The target is archease, a bacterial protein.

Target sequence: MSEHTGYEILEHTADKGVRAWGRTLEELFENASRGMYRLVVDPAGKQADVILPVQVEVPDPLDRSDLLVKWLRELIYLTDVQKVVFIDFTVHRVTETTVEGEARGVTVQDNSMLDGAPVKAVTYHGLRLEQTPKGWEAEFYVYV

Starting nanobody (both chains are numbered sequentially): EVQLVESGGGLVQAGGSLRLSCVASGITLSNSYNAWYRQPPGNERDWVATIYRGLTLYADSVKGRFTVSRDNAKNTLYLQMNSLEPEDTATYYCWDQLNAIWGQGTLVTVSS

Predicted starting complex, target first:
Amino acid sequence: MSEHTGYEILEHTADKGVRAWGRTLEELFENASRGMYRLVVDPAGKQADVILPVQVEVPDPLDRSDLLVKWLRELIYLTDVQKVVFIDFTVHRVTETTVEGEARGVTVQDNSMLDGAPVKAVTYHGLRLEQTPKGWEAEFYVYV
Amino acid sequence: EVQLVESGGGLVQAGGSLRLSCVASGITLSNSYNAWYRQPPGNERDWVATIYRGLTLYADSVKGRFTVSRDNAKNTLYLQMNSLEPEDTATYYCWDQLNAIWGQGTLVTVSS
């Protein structure tokens, strides 16, 4: 992981945490997504067979961390409903109220195809998203 | 019986247009991820276009020339193909993610 863009897994409680950073909000959202899904699957050597457009809109968000949670929750929802575990992410645009991008993944039939436990929820507890001198940083926690 | 049936393929000259249809039976396309893929002769199946909740995505090679749409009342997925080029020659397949099924394909041949 470079000092300007990346993620790391935080293992301080029974819940899993992710710290992510990027030069832009778009990179931050991509790396947050990668970190969350790294808890579920190792992307190395896997080839995506599904490409989904992903968009969230939050009409009156309290701040940008609300957008991040809604984006991550939409990915979890799509994994559950469309039977896809995502391994690659492109975030095209983060505005004050929207996140737009696409996710690429592997169709899954059951949990035996996963390298970890599926993520069940993203919480607001411990959530932060801040601008830094090098760009943007976030920290969030999930239940598995 | 659950199936997807493509139609509308054929022989067309470069610069021409075709509209492909994919009729679903035994399943409902609404609220599902649906996509078009194509397999050129002697090559692997490539992604072409996706539609989900009114959102669409296109492969770079077809952007601006192809349009994916869905008629939920007719349970039919469409691909409008304009400005066809010889490299668009392929068997075109429709895909439904929720039920994990492919159609049997329809051949499109674009002559120069």

Every structure and binding effect described here is a computed prediction rather than a measurement.

## Mutant 1: Q97V

With Q97V in the binder's CDR3, predicted affinity is higher. Gln97 lay against the target's Val50 and Gln82, and hydrogen-bonded to Thr107 and the Gln82 backbone. Valine keeps only the Val50 contact. Elsewhere, binder Ser32 gains a hydrogen bond to Gln82, and binder Tyr33 and Thr50 now meet the target's Pro53. A compact, nonpolar side chain may let the surfaces settle together more closely. Q97V is carried forward.

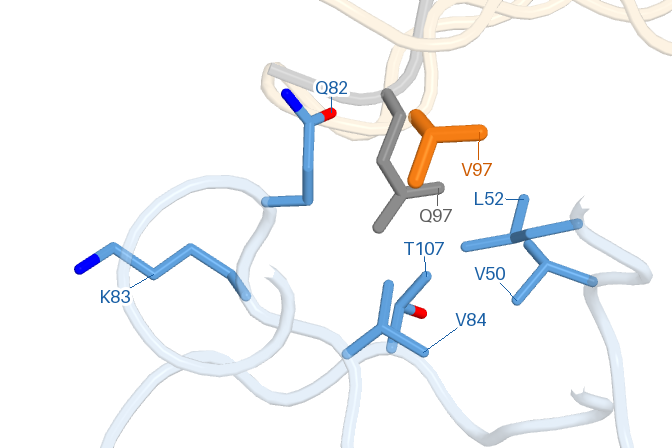
Q97V near target Val50, Gln82 and Thr107, with the old side chain in gray, the new one in orange and target residues in blue. Dashes in these pictures mark polar contacts in a single prediction; some don't hold up in repeat predictions, and the text doesn't count them.

## Mutant 2: L98K

The next substitution in CDR3, L98K, is predicted to be helpful. Leucine touched only the target's Gln82, whereas lysine also reaches Val81 in the same helix. Its long hydrocarbon stem can probably lie along the helix while the charged tip stays in water. The design keeps Lys98.

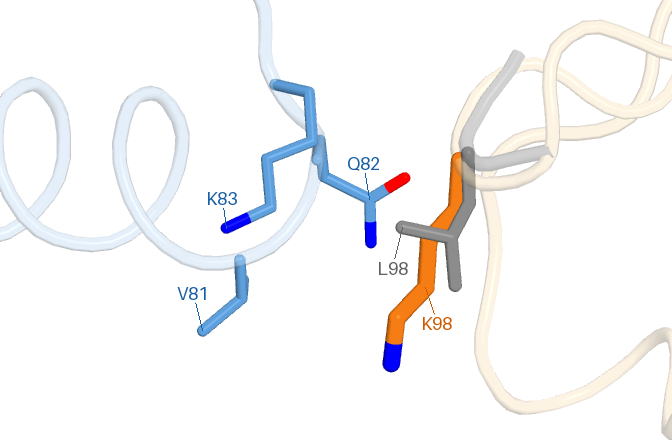
L98K beside target Val81, Gln82 and Lys83.

## Mutant 3: T28D and T56M

Combining T28D in CDR1 with T56M in CDR2 gives a much poorer predicted binder than the best design so far. Position 28 has no stable target contact before or after, and position 56 only grazes the target's Pro53 in both forms. Binder Leu55 loses its contact with target Val54, which hints at a shift in CDR2, but neither substitution can be singled out. Both are dropped.

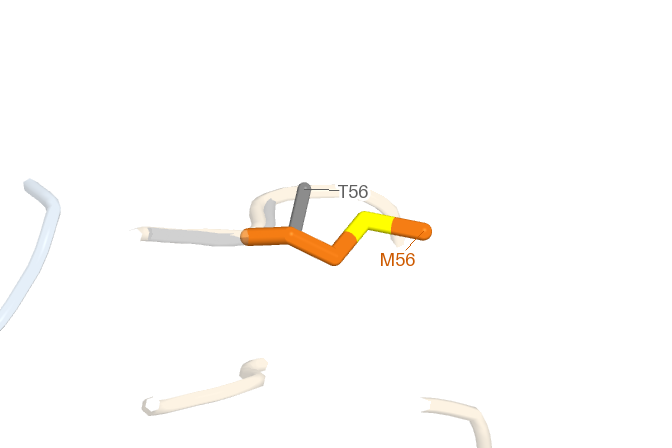
T56M, with no target residue close enough to be drawn.

## Mutant 4: V97D

V97D is expected to hurt binding badly. Binder Val97 rests against the target's Val50, but with aspartate in this CDR3 position the complex cannot be modelled reliably. A likely reason is that the carboxylate must shed water to sit beside a hydrophobic side chain, and gets little in return. Valine stays.

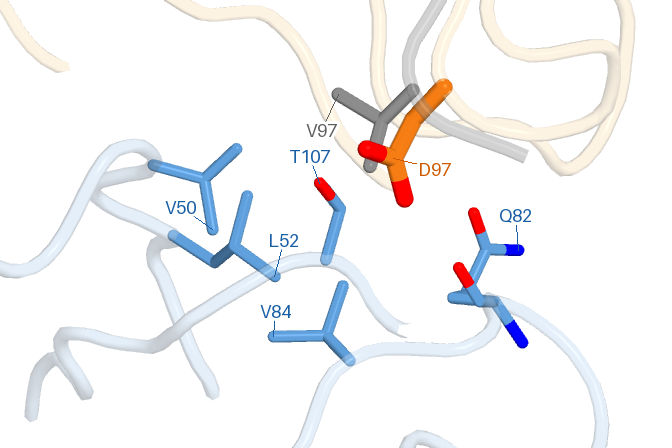
V97D laid onto the earlier design's pose, near target Val50, Leu52 and Gln82.

## Mutant 5: N99S

Predicted affinity is far lower with N99S, also in CDR3. Asn99 has no lasting contact with the target, yet the serine mutant has no dependable binding geometry. The contacts do not explain this, although asparagine may help shape the loop. The substitution is discarded.

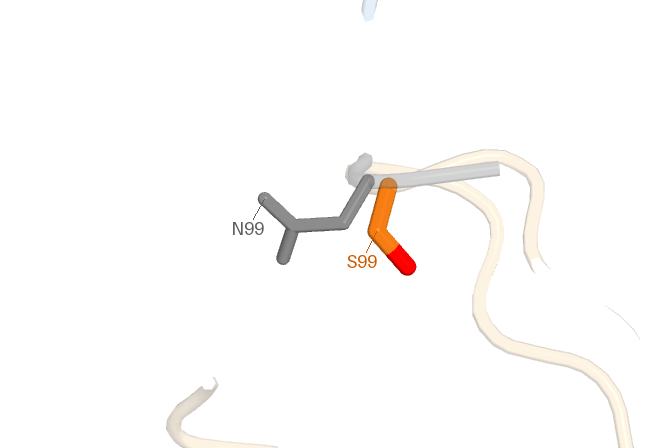
N99S, with no target residue within drawing range.

## Mutant 6: L57V and W95S

Together, L57V in CDR2 and W95S in CDR3 make a better predicted binder. Valine at 57 touches the same target residues as leucine did: Ile51, Pro53 and Glu102. Trp95 lay against the target's Asp49, Val50 and Thr107, while serine makes no persistent contact. Removing bulk might ease the fit, but the gain cannot be assigned to either substitution alone. This mutant becomes the best design so far.

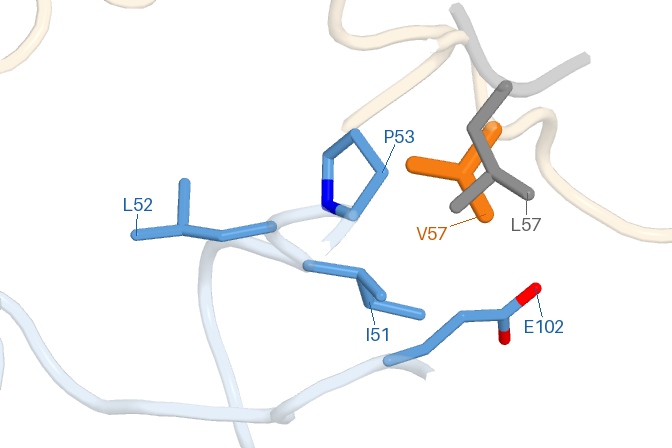
L57V beside target Ile51, Pro53 and Glu102.

## Mutant 7: T50S

T50S, in CDR2, is predicted to be very harmful. Binder Thr50 hydrogen-bonds to the backbone of target Ile51 and sits against Pro53. Serine preserves the hydrogen bond but loses the proline contact. The two side chains differ by one methyl group, which suggests that this site needs nonpolar packing as well as a hydroxyl. Threonine is retained.

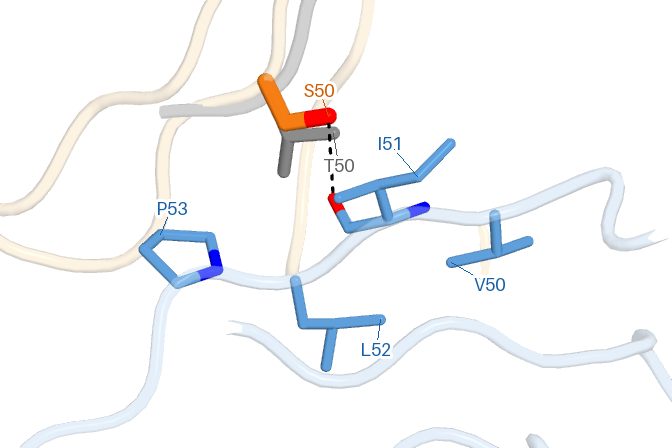
T50S along the target strand from Val50 to Pro53.

## Mutant 8: L55Y

The CDR2 mutant L55Y has much lower predicted affinity. Binder Leu55 spans three consecutive residues of a target strand: Pro53, Val54 and Gln55. Tyrosine, although larger, touches only Pro53. Its flat, rigid ring probably cannot follow the surface as branched leucine does. Leu55 remains.

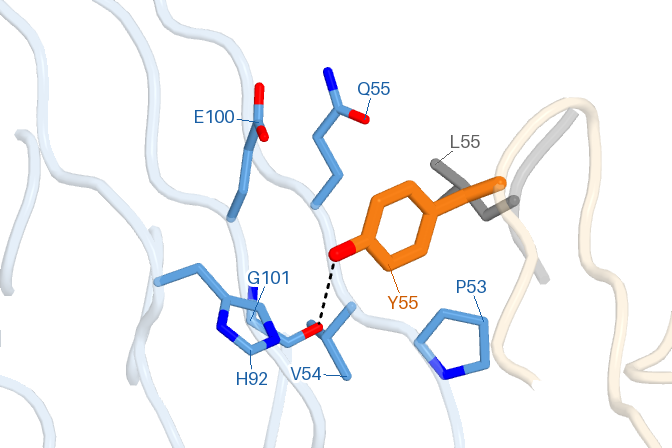
L55Y near target Pro53, Val54 and Gln55.

## Mutant 9: Y33D

In CDR1, Y33D is expected to hurt severely. Binder Tyr33 bridges the target's strand (Leu52 and Pro53) and helix (Leu78 and Gln82), and hydrogen-bonds to the Pro53 backbone. The aspartate mutant yields no trustworthy model of the complex. A short, charged side chain presumably leaves this largely hydrophobic site unfilled and is costly to bury. Y33D is rejected.

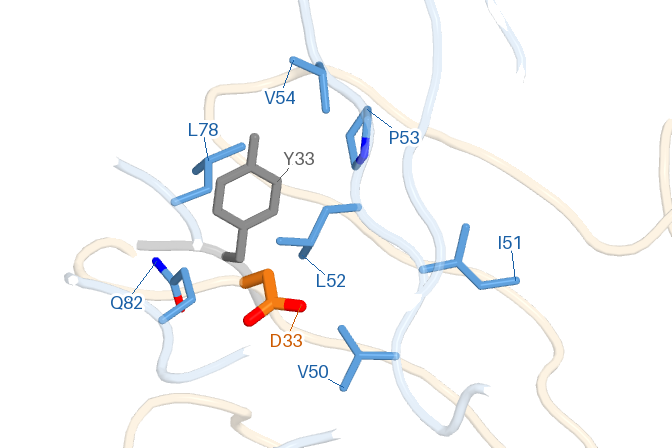
Y33D among target Leu52, Pro53, Leu78 and Gln82.

## Mutant 10: V97E

V97E gives a far poorer predicted binder. In the best design so far, binder Val97 only brushes the target's Val50, Gln82 and Val84, yet glutamate leaves the binding mode uncertain. Both acids have now fared badly at this CDR3 position, while neutral glutamine still formed an interface. Negative charge is therefore a likelier problem than length. Valine is kept again.

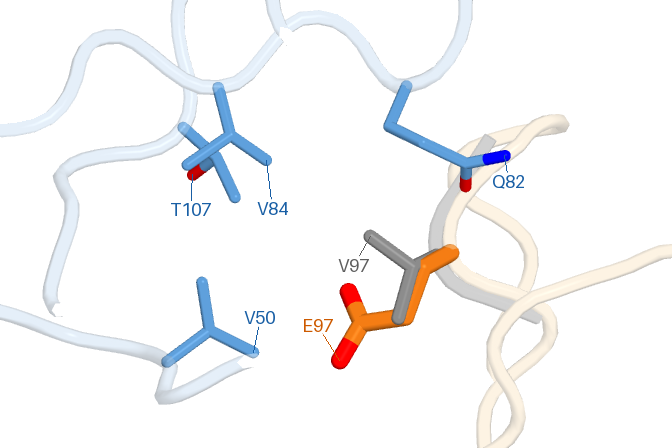
V97E laid onto the earlier design's pose, near target Val50, Gln82 and Val84.

## Mutant 11: V57E

Placing V57E in CDR2 is predicted to be strongly harmful. Binder Val57 contacts the target's Ile51, Pro53 and Glu102, and the mutant cannot be placed on the target with confidence. Glutamate would set a charge against two nonpolar residues and close to another carboxylate, so desolvation and repulsion may both contribute. Val57 stays.

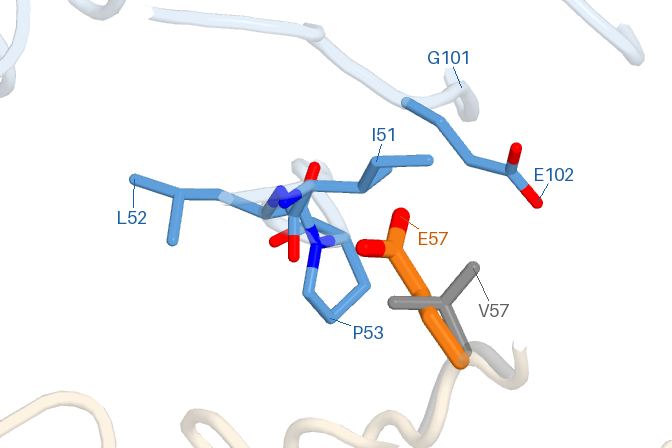
V57E laid onto the earlier design's pose, near target Ile51, Pro53 and Glu102.

## Mutant 12: Y33F and T56L

With Y33F in CDR1 and T56L in CDR2, predicted affinity falls sharply. Phenylalanine keeps the ring's contacts with target Leu52, Pro53, Leu78 and Gln82, but has no hydroxyl to bond to the Pro53 backbone. Leucine at 56, like threonine, just skims Pro53. The missing hydrogen bond is a plausible cause, but mutant 3 also replaced Thr56 and fared poorly, so either substitution could be responsible. Neither is adopted.

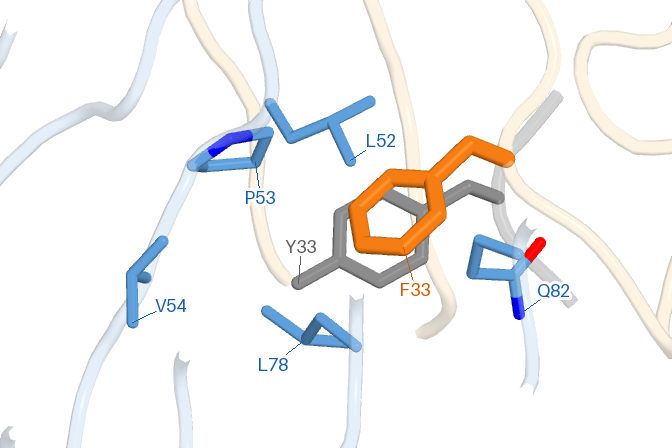
Y33F among target Leu52, Pro53, Leu78 and Gln82.

## Mutant 13: Y33M

Y33M is a poorer predicted binder, though by less than the other mutants at this CDR1 position. Methionine still touches the target's Leu52 and Gln82, but loses Pro53, Leu78 and the backbone hydrogen bond. Binder Tyr52 now contacts target Leu78, and binder Arg53 forms a salt bridge with target Glu74. These gains may partly offset the loss of the ring and its hydroxyl. Tyrosine is retained.

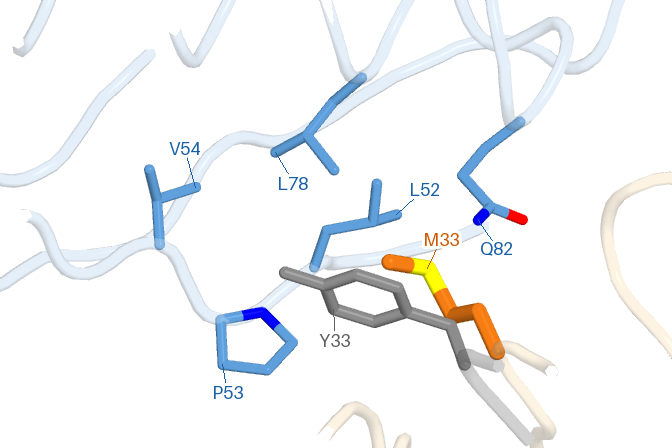
Y33M near target Leu52, Pro53, Leu78 and Gln82.

## Mutant 14: G54S

The CDR2 substitution G54S is expected to help binding. Neither glycine nor serine makes a stable target contact here, but binder Val97, over in CDR3, now meets the target's Leu52. The effect appears indirect: serine allows fewer backbone conformations than glycine, and may steady the loop and adjust how the binder sits. Ser54 is carried forward.

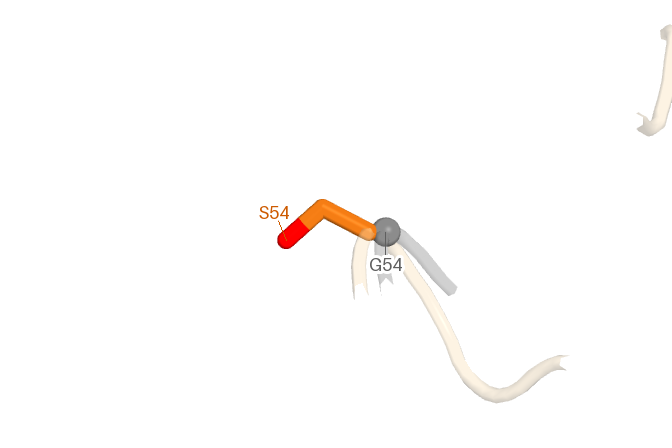
G54S, with no target residue near enough to be shown.

## Mutant 15: K98V

Predicted affinity is much lower with K98V in CDR3. Binder Lys98 lies against the target's Val81 and Gln82, whereas valine, like the original leucine, reaches only Gln82. All three variants fit the idea that reach matters more here than hydrophobicity, although lysine's charge may also contribute. Lys98 stays.

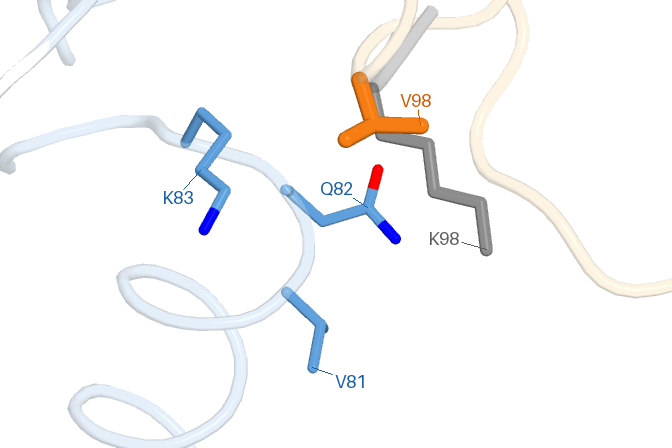
K98V beside target Val81, Gln82 and Lys83.

## Mutant 16: L55D

L55D, in CDR2, is predicted to be harmful. Binder Leu55 now contacts the target's Pro53 and Gln55, and aspartate keeps only Pro53. Binder Val97 also loses its contact with target Leu52. Aspartate costs less than tyrosine did, but both cover less of the strand, suggesting that leucine's shape and nonpolar surface suit this spot. The substitution is dropped.

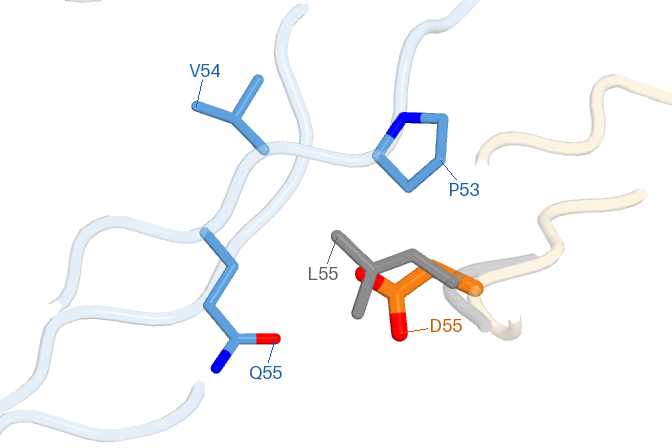
L55D near target Pro53, Val54 and Gln55.

## The final design

The best design overall is mutant 14, which carries G54S, L57V, W95S, Q97V and L98K. It is a far better predicted binder than the starting nanobody, and its interface is modelled with confidence.

Final sequence: EVQLVESGGGLVQAGGSLRLSCVASGITLSNSYNAWYRQPPGNERDWVATIYRSLTVYADSVKGRFTVSRDNAKNTLYLQMNSLEPEDTATYYCSDVKNAIWGQGTLVTVSS

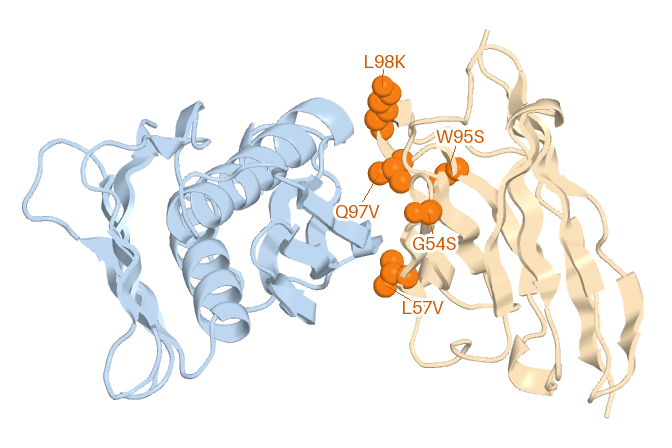
The whole final complex, with the target in pale blue, the binder in pale orange and the side chains that differ from the start as orange spheres.

## What the target wants from a binder

The predictions favor a binder that covers the target strand from Asp49 to Gln55, along with Leu78, Val81 and Gln82 on the nearby helix. Binder Tyr33 links the two surfaces, and none of its replacements matched it. Three binder residues hydrogen-bond to the strand's backbone: Tyr33 to Pro53, Thr50 to Ile51, and framework Tyr37 to Asp49. Framework Trp47 covers target Val50 and Ile51, although neither framework position was varied.

Around these anchors, the binder's favored side chains are threonine at 50 for its hydroxyl and methyl, leucine at 55, and compact, nonpolar valines at 57 and 97. Position 98 does best with lysine, which reaches target Val81. Serine is preferred to glycine at 54, and is accepted at 95 alongside L57V.

The predictions argue against acidic residues at binder positions 33, 55, 57 and 97, tyrosine at 55, and shorter side chains at 50 and 98. They also favor keeping Asn99 and, less certainly, Thr56, even though these binder residues have little or no contact with the target.